Engineer: The target is UPF0398 protein UAU_04278 from Enterococcus: MAEIIKRLYISGYQSFEMGVFNQKDPRVTIIKKVLKRELKNYLENGLEWVMTGGNLGCEIWAGQVAWELKEEYPELKLAIIFPFEEFGGKWNEANQLLLTELQGKADFVDSVSHHPYQNPVQFRNYTQFMLQHTDAALLVYDPEFPGKTKFLLSSIEKFQEQNDYLLQTISMDDLENSYDLDDSV

The starting minibinder is: QSLFSYGKNKLAFAKAMAKKLAKLSPEEAEKKAEDAGVDPKLKALLVSQVKFYKKEKGEISFRKLVKFIAKLGEPEDLFDQLSRVVNMIPNN

Structure prediction before any mutation:
């Protein structure tokens, strides 16, 4: 019996990993269009929550897309979950603004660890929390470009050994082939 | 010409981090690492690598910076510490 996906964990590359330092970079628009298309498909099939972190790049872009989709899907909820307190607090001003603006739009904001960064256990606990509180993950990830996201992929694959959990990836080829992606309007 | 290069950059994260770190003076690298709460041993290594790059500028010294970051970025915790410094550097 197919399970309805009600809570979707979205993550992927950070902006610096892709060499993206300006939100006007055309790659931002393309990634957000692909995320929007995939999210609409989940929403048409019962999605209620988008859950993501606060990392610059695909996580913030996913949160922005979720907020935009609330106009069309008013029941959609957005959760922003940090691994620890003061996440992003030392970033430059432009980067902090991206995060604080998104936090103001979220329906739920919290940190898994209620302390500032102390050690790597906080990241492992964060990943387990996100997997345990979602039904599926959507990752912007390509095995030919593993980056930091390879660690999350490995954790999901391990979690799938004991749990019914769906993983969908958006590869670099998927992004490359979406240049002509039509707006549904 | 491709906006999303496929399978070509096995060190892409290290190159991206190196480009941002290459903008720093050794003094800026030290201050940002301190402010980011970077482990003192990693801070010292980072400052040393930035000093070497600034002294020897060019393709060979940039490749050494990339290799340093790639080696340190394999453990997830060290990758995260480096990313905290990178995210403090102005975007322009």
């Amino acid at each position: 019996m197919a399970e309805i996906i009600k809570r979707l964990y979205i993550s992927g590359y950070q902006s610096f990993e892709m060499g993206v330092f300006n939100q006007k970079d055309p790659r931002v628009t393309i990634i957000k269009k692909v995320l929007k298309r995939e999210l609409k498909n989940y929403l048409e099939n019962g999605l209620e929550w988008v859950m993501t972190g606060g990392n610059l790049g695909c996580e913030i872009w996913a949160g922005q897309v979720a907020w935009e989709l609330k106009e069309e899907y008013p029941e959609l909820k957005l959760a922003i979950i940090f691994p620890f307190e003061e996440f992003g607090g030392k970033w430059n001003e432009a980067n902090q603004l991206l995060l604080t603006e998104l936090q103001g739009k979220a329906d739920f904001v919290d940190s898994v660890s209620h302390h500032p960064y102390q050690n790597p256990v906080q990241f492992r606990n964060y990943t387990q929390f996100m997997l345990q509180h979602t039904d599926a993950a959507l990752l912007v990830y390509d095995p030919e470009f593993p980056g930091k996201t390879k660690f999350l992929l490995s954790s999901i694959e391990k979690f799938q050994e004991q749990n019914d959990y769906l993983l969908q990836t958006i590869s670099m080829d998927d992004l490359e082939n979406s240049y002509d992606l039509d707006d549904s309007v | 010409q491709s906006l999303f290069s496929y399978g070509k950059n096995k060190l892409a994260f290290a190159k991206a981090m190196a480009k941002k770190l290459a903008k720093l003076s050794p003094e800026e690298a030290e201050k940002k690492a301190e402010d980011a709460g970077v482990d003192p041993k990693l801070k010292a290594l980072l400052v040393s690598q930035v000093k070497f790059y600034k002294k020897e500028k060019g393709e060979i010294s940039f490749r050494k910076l990339v290799k340093f970051i790639a080696k340190l970025g394999e453990p997830e915790d060290l990758f995260d510490q480096l990313s905290r410094v990178v995210n403090m550097i102005p975007n322009n």

Analyst: Every structure and outcome here is computed from structure predictions, and none is measured.

Engineer: Suppose A16P/Q81E were present. Would the starting design become a poorer binder?

Analyst: No, a better one, by prediction. Neither original residue holds a steady contact. Now P16, in binder helix 1, rests against target G19, while E81, in helix 5, hydrogen-bonds to target Y117 and packs against it and P120. Either mutation could be responsible, and both enter the template, the best design so far.

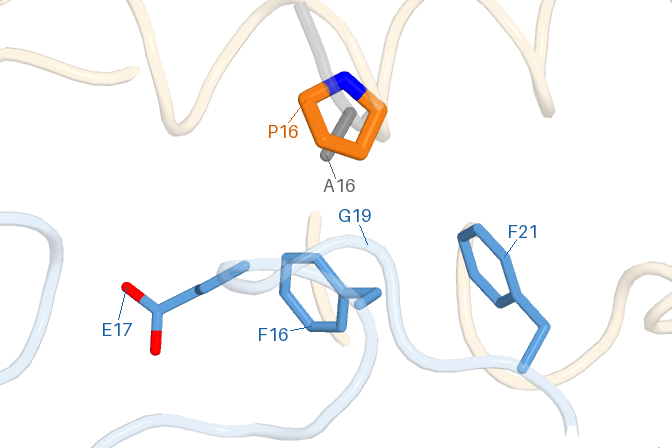
A16P near target F16, E17, G19 and F21, with the old side chain gray, the new one orange and target residues blue. In every panel, a dashed line is a polar contact in that particular model; the text follows the consensus of the predictions, so the two can differ.

Engineer: If we make K20M, do we lose affinity?

Analyst: No, we are predicted to gain it. This helix 1 position lies against target F21 before and after. Methionine probably suits the aromatic ring better because it offers a flexible, nonpolar chain without lysine's charge. The template takes on M20.

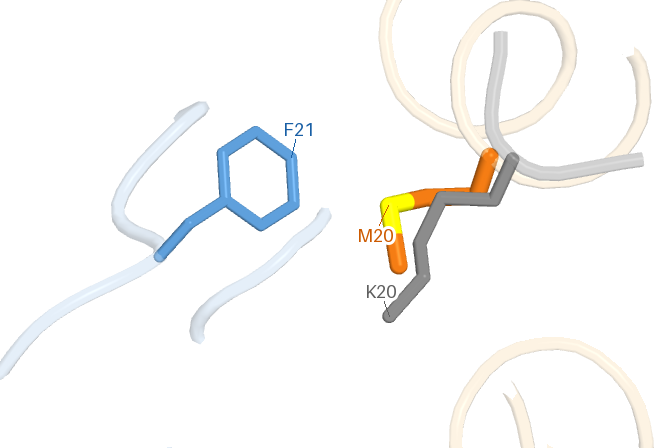
K20M beside target F21.

Engineer: Is it correct to say that E81N outperforms the template?

Analyst: Incorrect; it is predicted to underperform badly. Asparagine loses the hydrogen bond to target Y117 and the packing on Y117 and P120. Shorter and uncharged, it seems unable to span the gap as glutamate does. E81 stays.

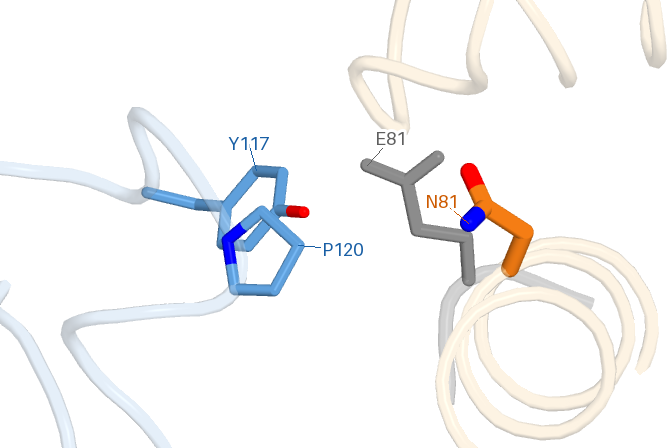
E81N with target Y117 and P120.

Engineer: Claim: A12Y/G37K and the template bind about equally. True or false?

Analyst: True, as modelled. In helix 1, alanine touches target F145; tyrosine also reaches target Y13 and E17, hydrogen-bonding to the E17 backbone. The loop lysine leans on target Y117, which glycine only grazes. The added contacts bring no evident benefit, so neither mutation is kept.

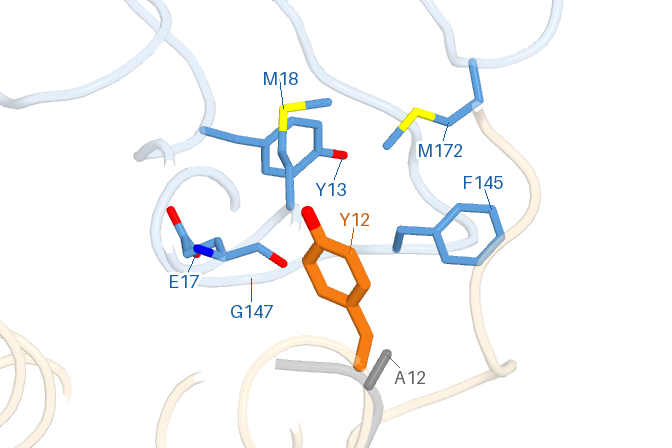
A12Y among target Y13, E17, M18 and F145.

Engineer: Suppose S83P were present. Would binding be poorer?

Analyst: Yes, far poorer in the prediction, with no reliable placement of the binder. S83 hydrogen-bonds to target Q14 and packs against F16. Proline lacks both the hydroxyl and the backbone NH, so it plausibly removes that bond and distorts helix 5.

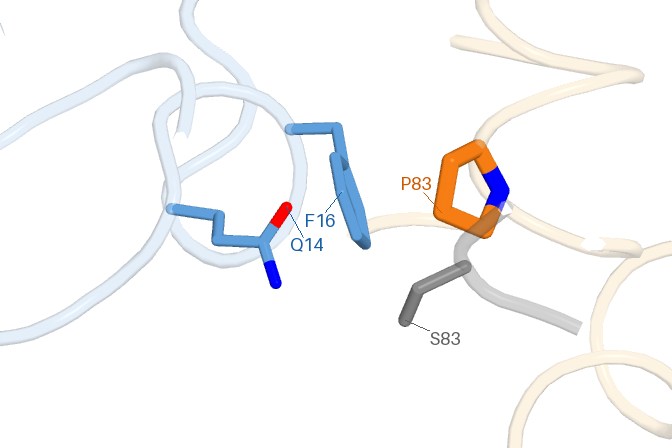
S83P near target Q14 and F16.

Engineer: If we make S5G/Y6F/G37K, does affinity fall?

Analyst: Yes, predicted affinity falls sharply. Without its hydroxyl, binder residue 6 loses hydrogen bonds to target R27 and the M18 backbone, and touches only M172. Neighboring L3 and F4 shed contacts too, while K37 meets target Y117. Position 5 has no steady contact either way, but glycine may loosen this N-terminal loop. The blame cannot be assigned to one mutation.

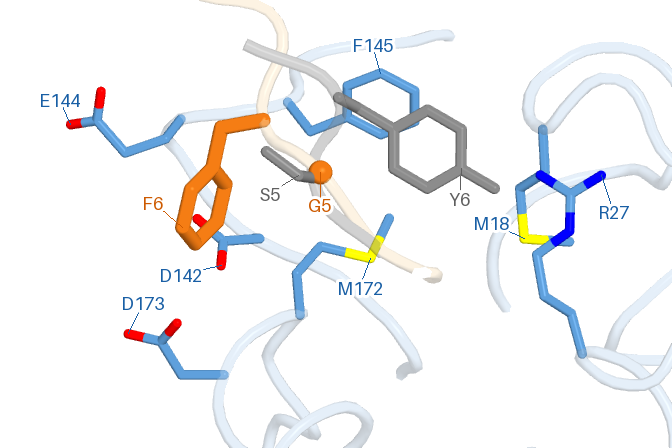
Y6F and S5G with target M18, R27, F145 and M172.

Engineer: Is it correct that Y6F/F13Y/R84M outperforms the template?

Analyst: Correct; it is expected to bind better. F6 again gives up the hydrogen bonds but stays against target F145 and M172. Binder Y13 settles against target E17 and F145, where phenylalanine only brushed F145. In helix 5, M84 loses arginine's contact with target F84 but keeps Y117 and F123, an aromatic patch that may prefer an uncharged partner. All three are carried forward with shared credit, and Y6F is evidently tolerable in this company.

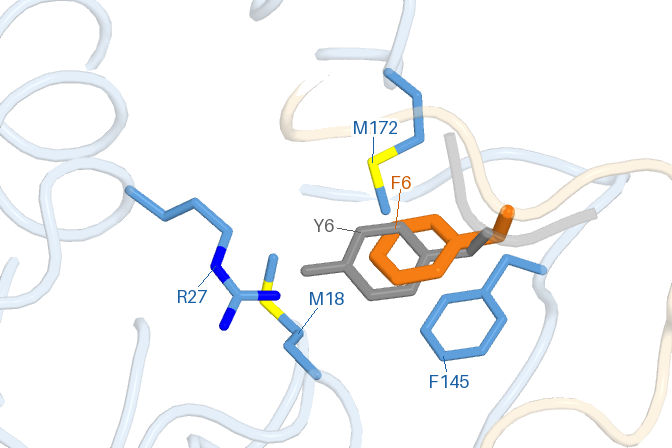
Y6F with target M18, R27, F145 and M172.

Engineer: Claim: M17T/F79L binds about as well as the template. True or false?

Analyst: False; it is modelled to bind far worse, and the binder shifts. In helix 1, threonine loses methionine's contact with target F16. In helix 5, F79 lies against target E17, G147, K148 and F151, whereas leucine scarcely reaches K148. Both replacements are smaller and probably leave the interface underfilled.

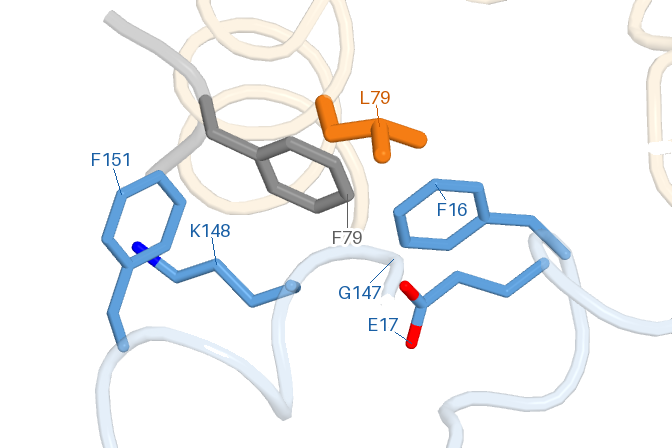
F79L with target F16, E17, G147, K148 and F151.

Engineer: Suppose we had E81T/N87W. Would that be a poorer binder?

Analyst: Yes, a much poorer one is predicted. T81 still hydrogen-bonds to target Y117 but no longer packs on it or P120. W87, in helix 5, retains asparagine's contacts, including target F16, L56 and W91. The lost packing fits the E81N result, though tryptophan's bulk could also matter.

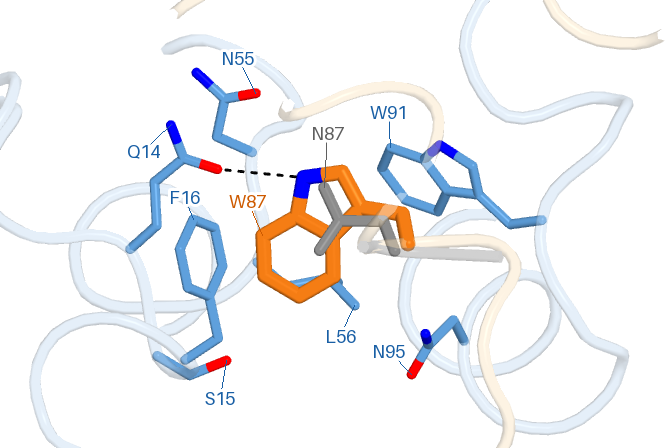
N87W with target Q14, F16, L56, W91 and N95.

Engineer: If we make A12Y alone, do we lose affinity?

Analyst: No, computed affinity holds about level. Tyrosine keeps target F145, adds E17 and M18, and hydrogen-bonds to the E17 backbone, while binder K10 leaves target P146. There seems to be room for a ring but no reward for it, so alanine remains.

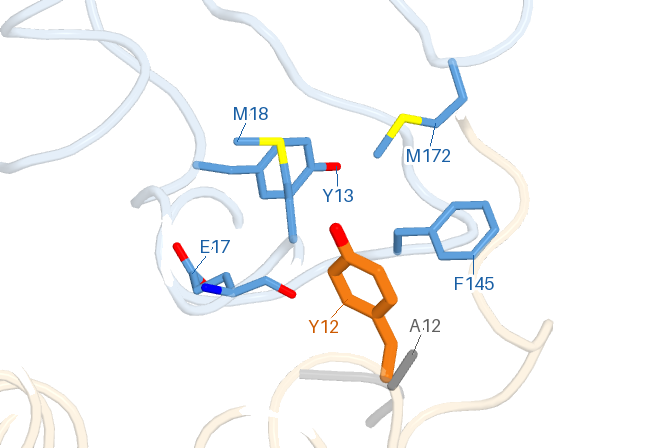
A12Y beside target E17, M18 and F145.

Engineer: Is it correct that S2N/S83F/M88D outperforms the template?

Analyst: Incorrect; it falls far behind in the prediction and docks differently. In the N-terminal loop, N2 loses serine's hydrogen bond to target E176. F83 touches target F16 and F21 but cannot hydrogen-bond to Q14. D88, like methionine, lies against target K90, without forming a salt bridge. A bulky ring at 83 might displace the helix, but these effects cannot be separated.

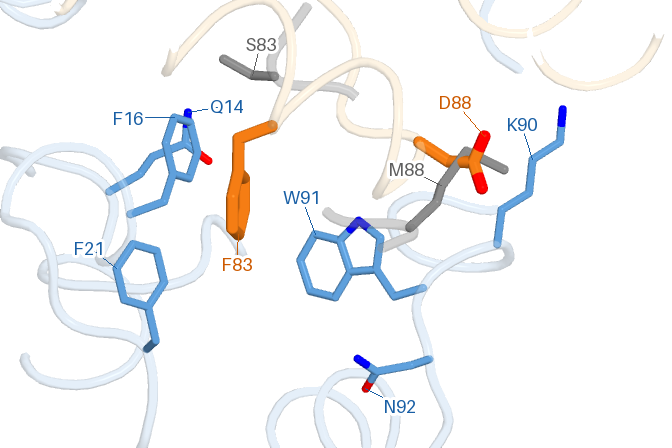
M88D and S83F with target Q14, F16, F21 and K90.

Engineer: Claim: F4L/S5E/E76D and the template bind about equally. True or false?

Analyst: False; the variant is predicted to bind worse. Binder F4 fills a largely nonpolar pocket formed by target M18, R27, I30, I31, M172 and L175, while leucine touches only E176. E5 makes no steady contact, and D76, in helix 5, keeps target F151 and gains a salt bridge to K148. The emptied pocket is the likeliest cause.

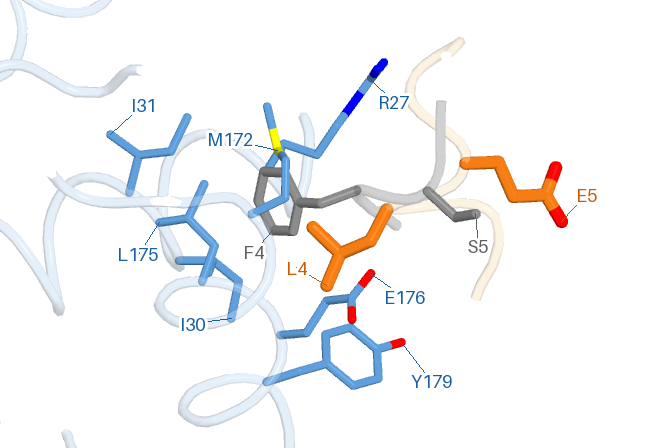
F4L and S5E with target R27, I30, I31, M172, L175 and E176.

Engineer: Suppose Y13F/E74Q/V86E were present. Would binding suffer?

Analyst: Yes, severely by prediction, and no dependable binding pose emerges. In the template, binder Y13 contacts target E17 and F145, E74 in helix 4 just skims F151, and V86 in helix 5 packs on F16. Earlier templates dock with phenylalanine at 13, so I suspect the charge placed against target F16, though that mutation is not isolated.

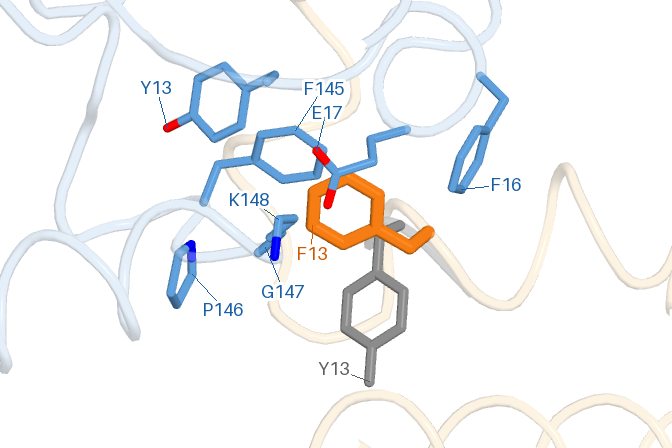
Y13F, laid onto the template's pose, near target E17 and F145.

Engineer: If we make D80E/E81D, do we lose affinity?

Analyst: Yes, modelled affinity drops. In helix 5, E80 preserves aspartate's salt bridge to target K148 and its contact with F123. D81 keeps the charge and the hydrogen bond to target Y117, but loses the packing on Y117 and P120. That suggests position 81 needs length as well as a hydrogen-bond acceptor.

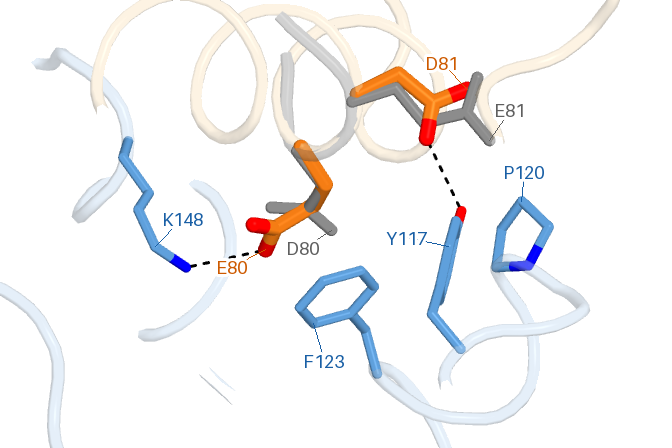
D80E and E81D with target Y117, P120, F123 and K148.

Engineer: Is it correct that E81A/N87Q outperforms the template?

Analyst: Incorrect; it is expected to bind far worse. Alanine has no lasting contact with the target. Q87 still packs on target F16, L56 and W91, but loses the hydrogen bond to Q14 and the backbone pairing with N92. Both sites give something up, so both may contribute.

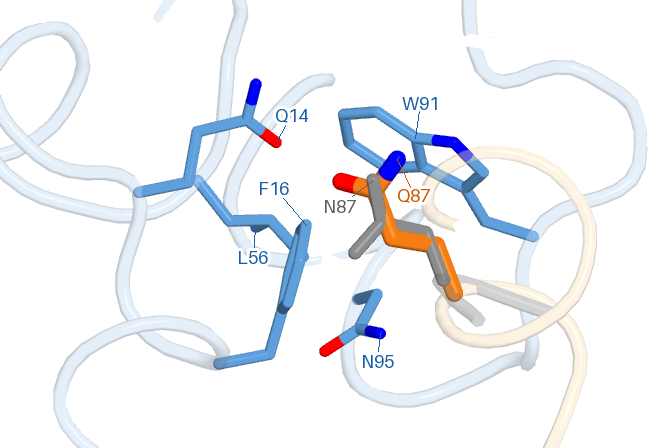
N87Q with target Q14, F16, L56, W91 and N95.

Engineer: Claim: G37K alone binds about as well as the template. True or false?

Analyst: True, according to the prediction. Glycine and lysine alike only graze target Y117. This binder loop appears too peripheral for the longer chain to help, and glycine stays.

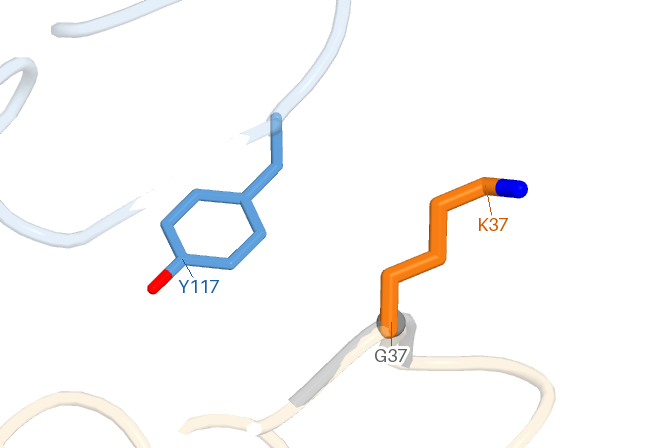
G37K near target Y117.

Engineer: Suppose P75D were present. Would this be a poorer binder?

Analyst: No, a better one is predicted. The residue sits in the loop just before helix 5 and hardly touches target F151 in either form, so its own contacts don't explain the gain. Elsewhere, binder L3, Y13 and D80 gain packing on target Y179, G147 and K148, respectively, while two other contacts lapse. Aspartate may stabilize the start of the helix. D75 joins the template.

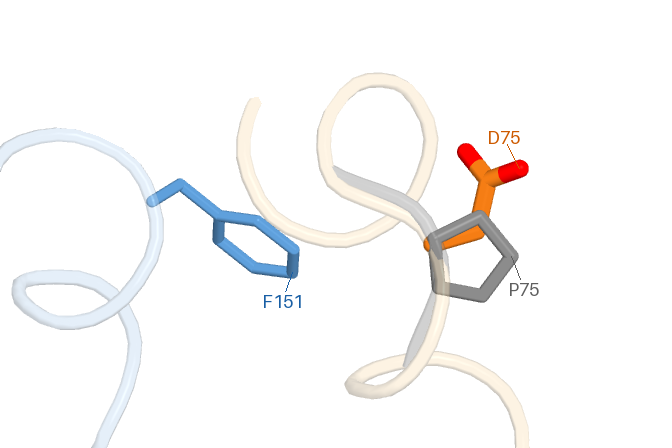
P75D near target F151.

Engineer: If we make G37K on this template, do we lose affinity?

Analyst: No, predicted affinity is about unchanged. Glycine skims target Y117 and Q118, and lysine skims only Y117. Again it finds no firm partner and is not adopted.

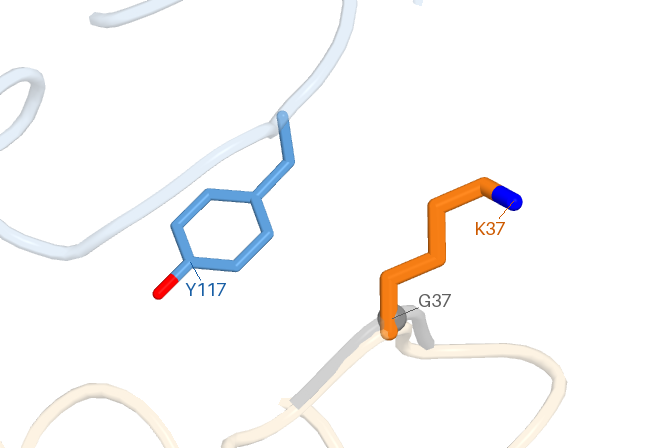
G37K beside target Y117.

Engineer: Which design is best overall, and what does this target want?

Analyst: The best carries Y6F/F13Y/A16P/K20M/P75D/Q81E/R84M. It has a confidently modelled interface and is predicted to bind far better than the start: QSLFSFGKNKLAYAKPMAKMLAKLSPEEAEKKAEDAGVDPKLKALLVSQVKFYKKEKGEISFRKLVKFIAKLGEDEDLFDELSMVVNMIPNN

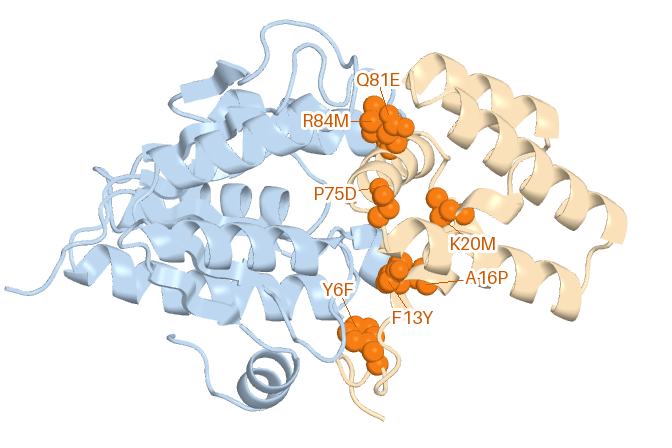
The final complex, with the target pale blue, the binder pale orange and side chains that differ from the start as orange spheres.

The predictions favor a helix 5 with glutamate at 81, long enough to both hydrogen-bond to target Y117 and pack on P120, and an acidic residue at 80 facing target K148. Single mutations also support methionine at 20, against target F21, and aspartate at 75.

Evidence from combined mutations is less certain. It favors phenylalanine at binder 4 in the pocket around target I30 and M172, and at 79 against target F151. It also favors nonpolar residues at 17 and 86 on target F16, methionine at 84 on target Y117 and F123, and asparagine at 87, whose backbone bonds to target N92 and N95.

Larger side chains at binder 12 and 37 bring no predicted benefit. The predictions argue against shortening residue 81 or replacing S83 with proline and, more tentatively, against bulk at 83, smaller residues at 4, 17 or 79, and a charge at 86.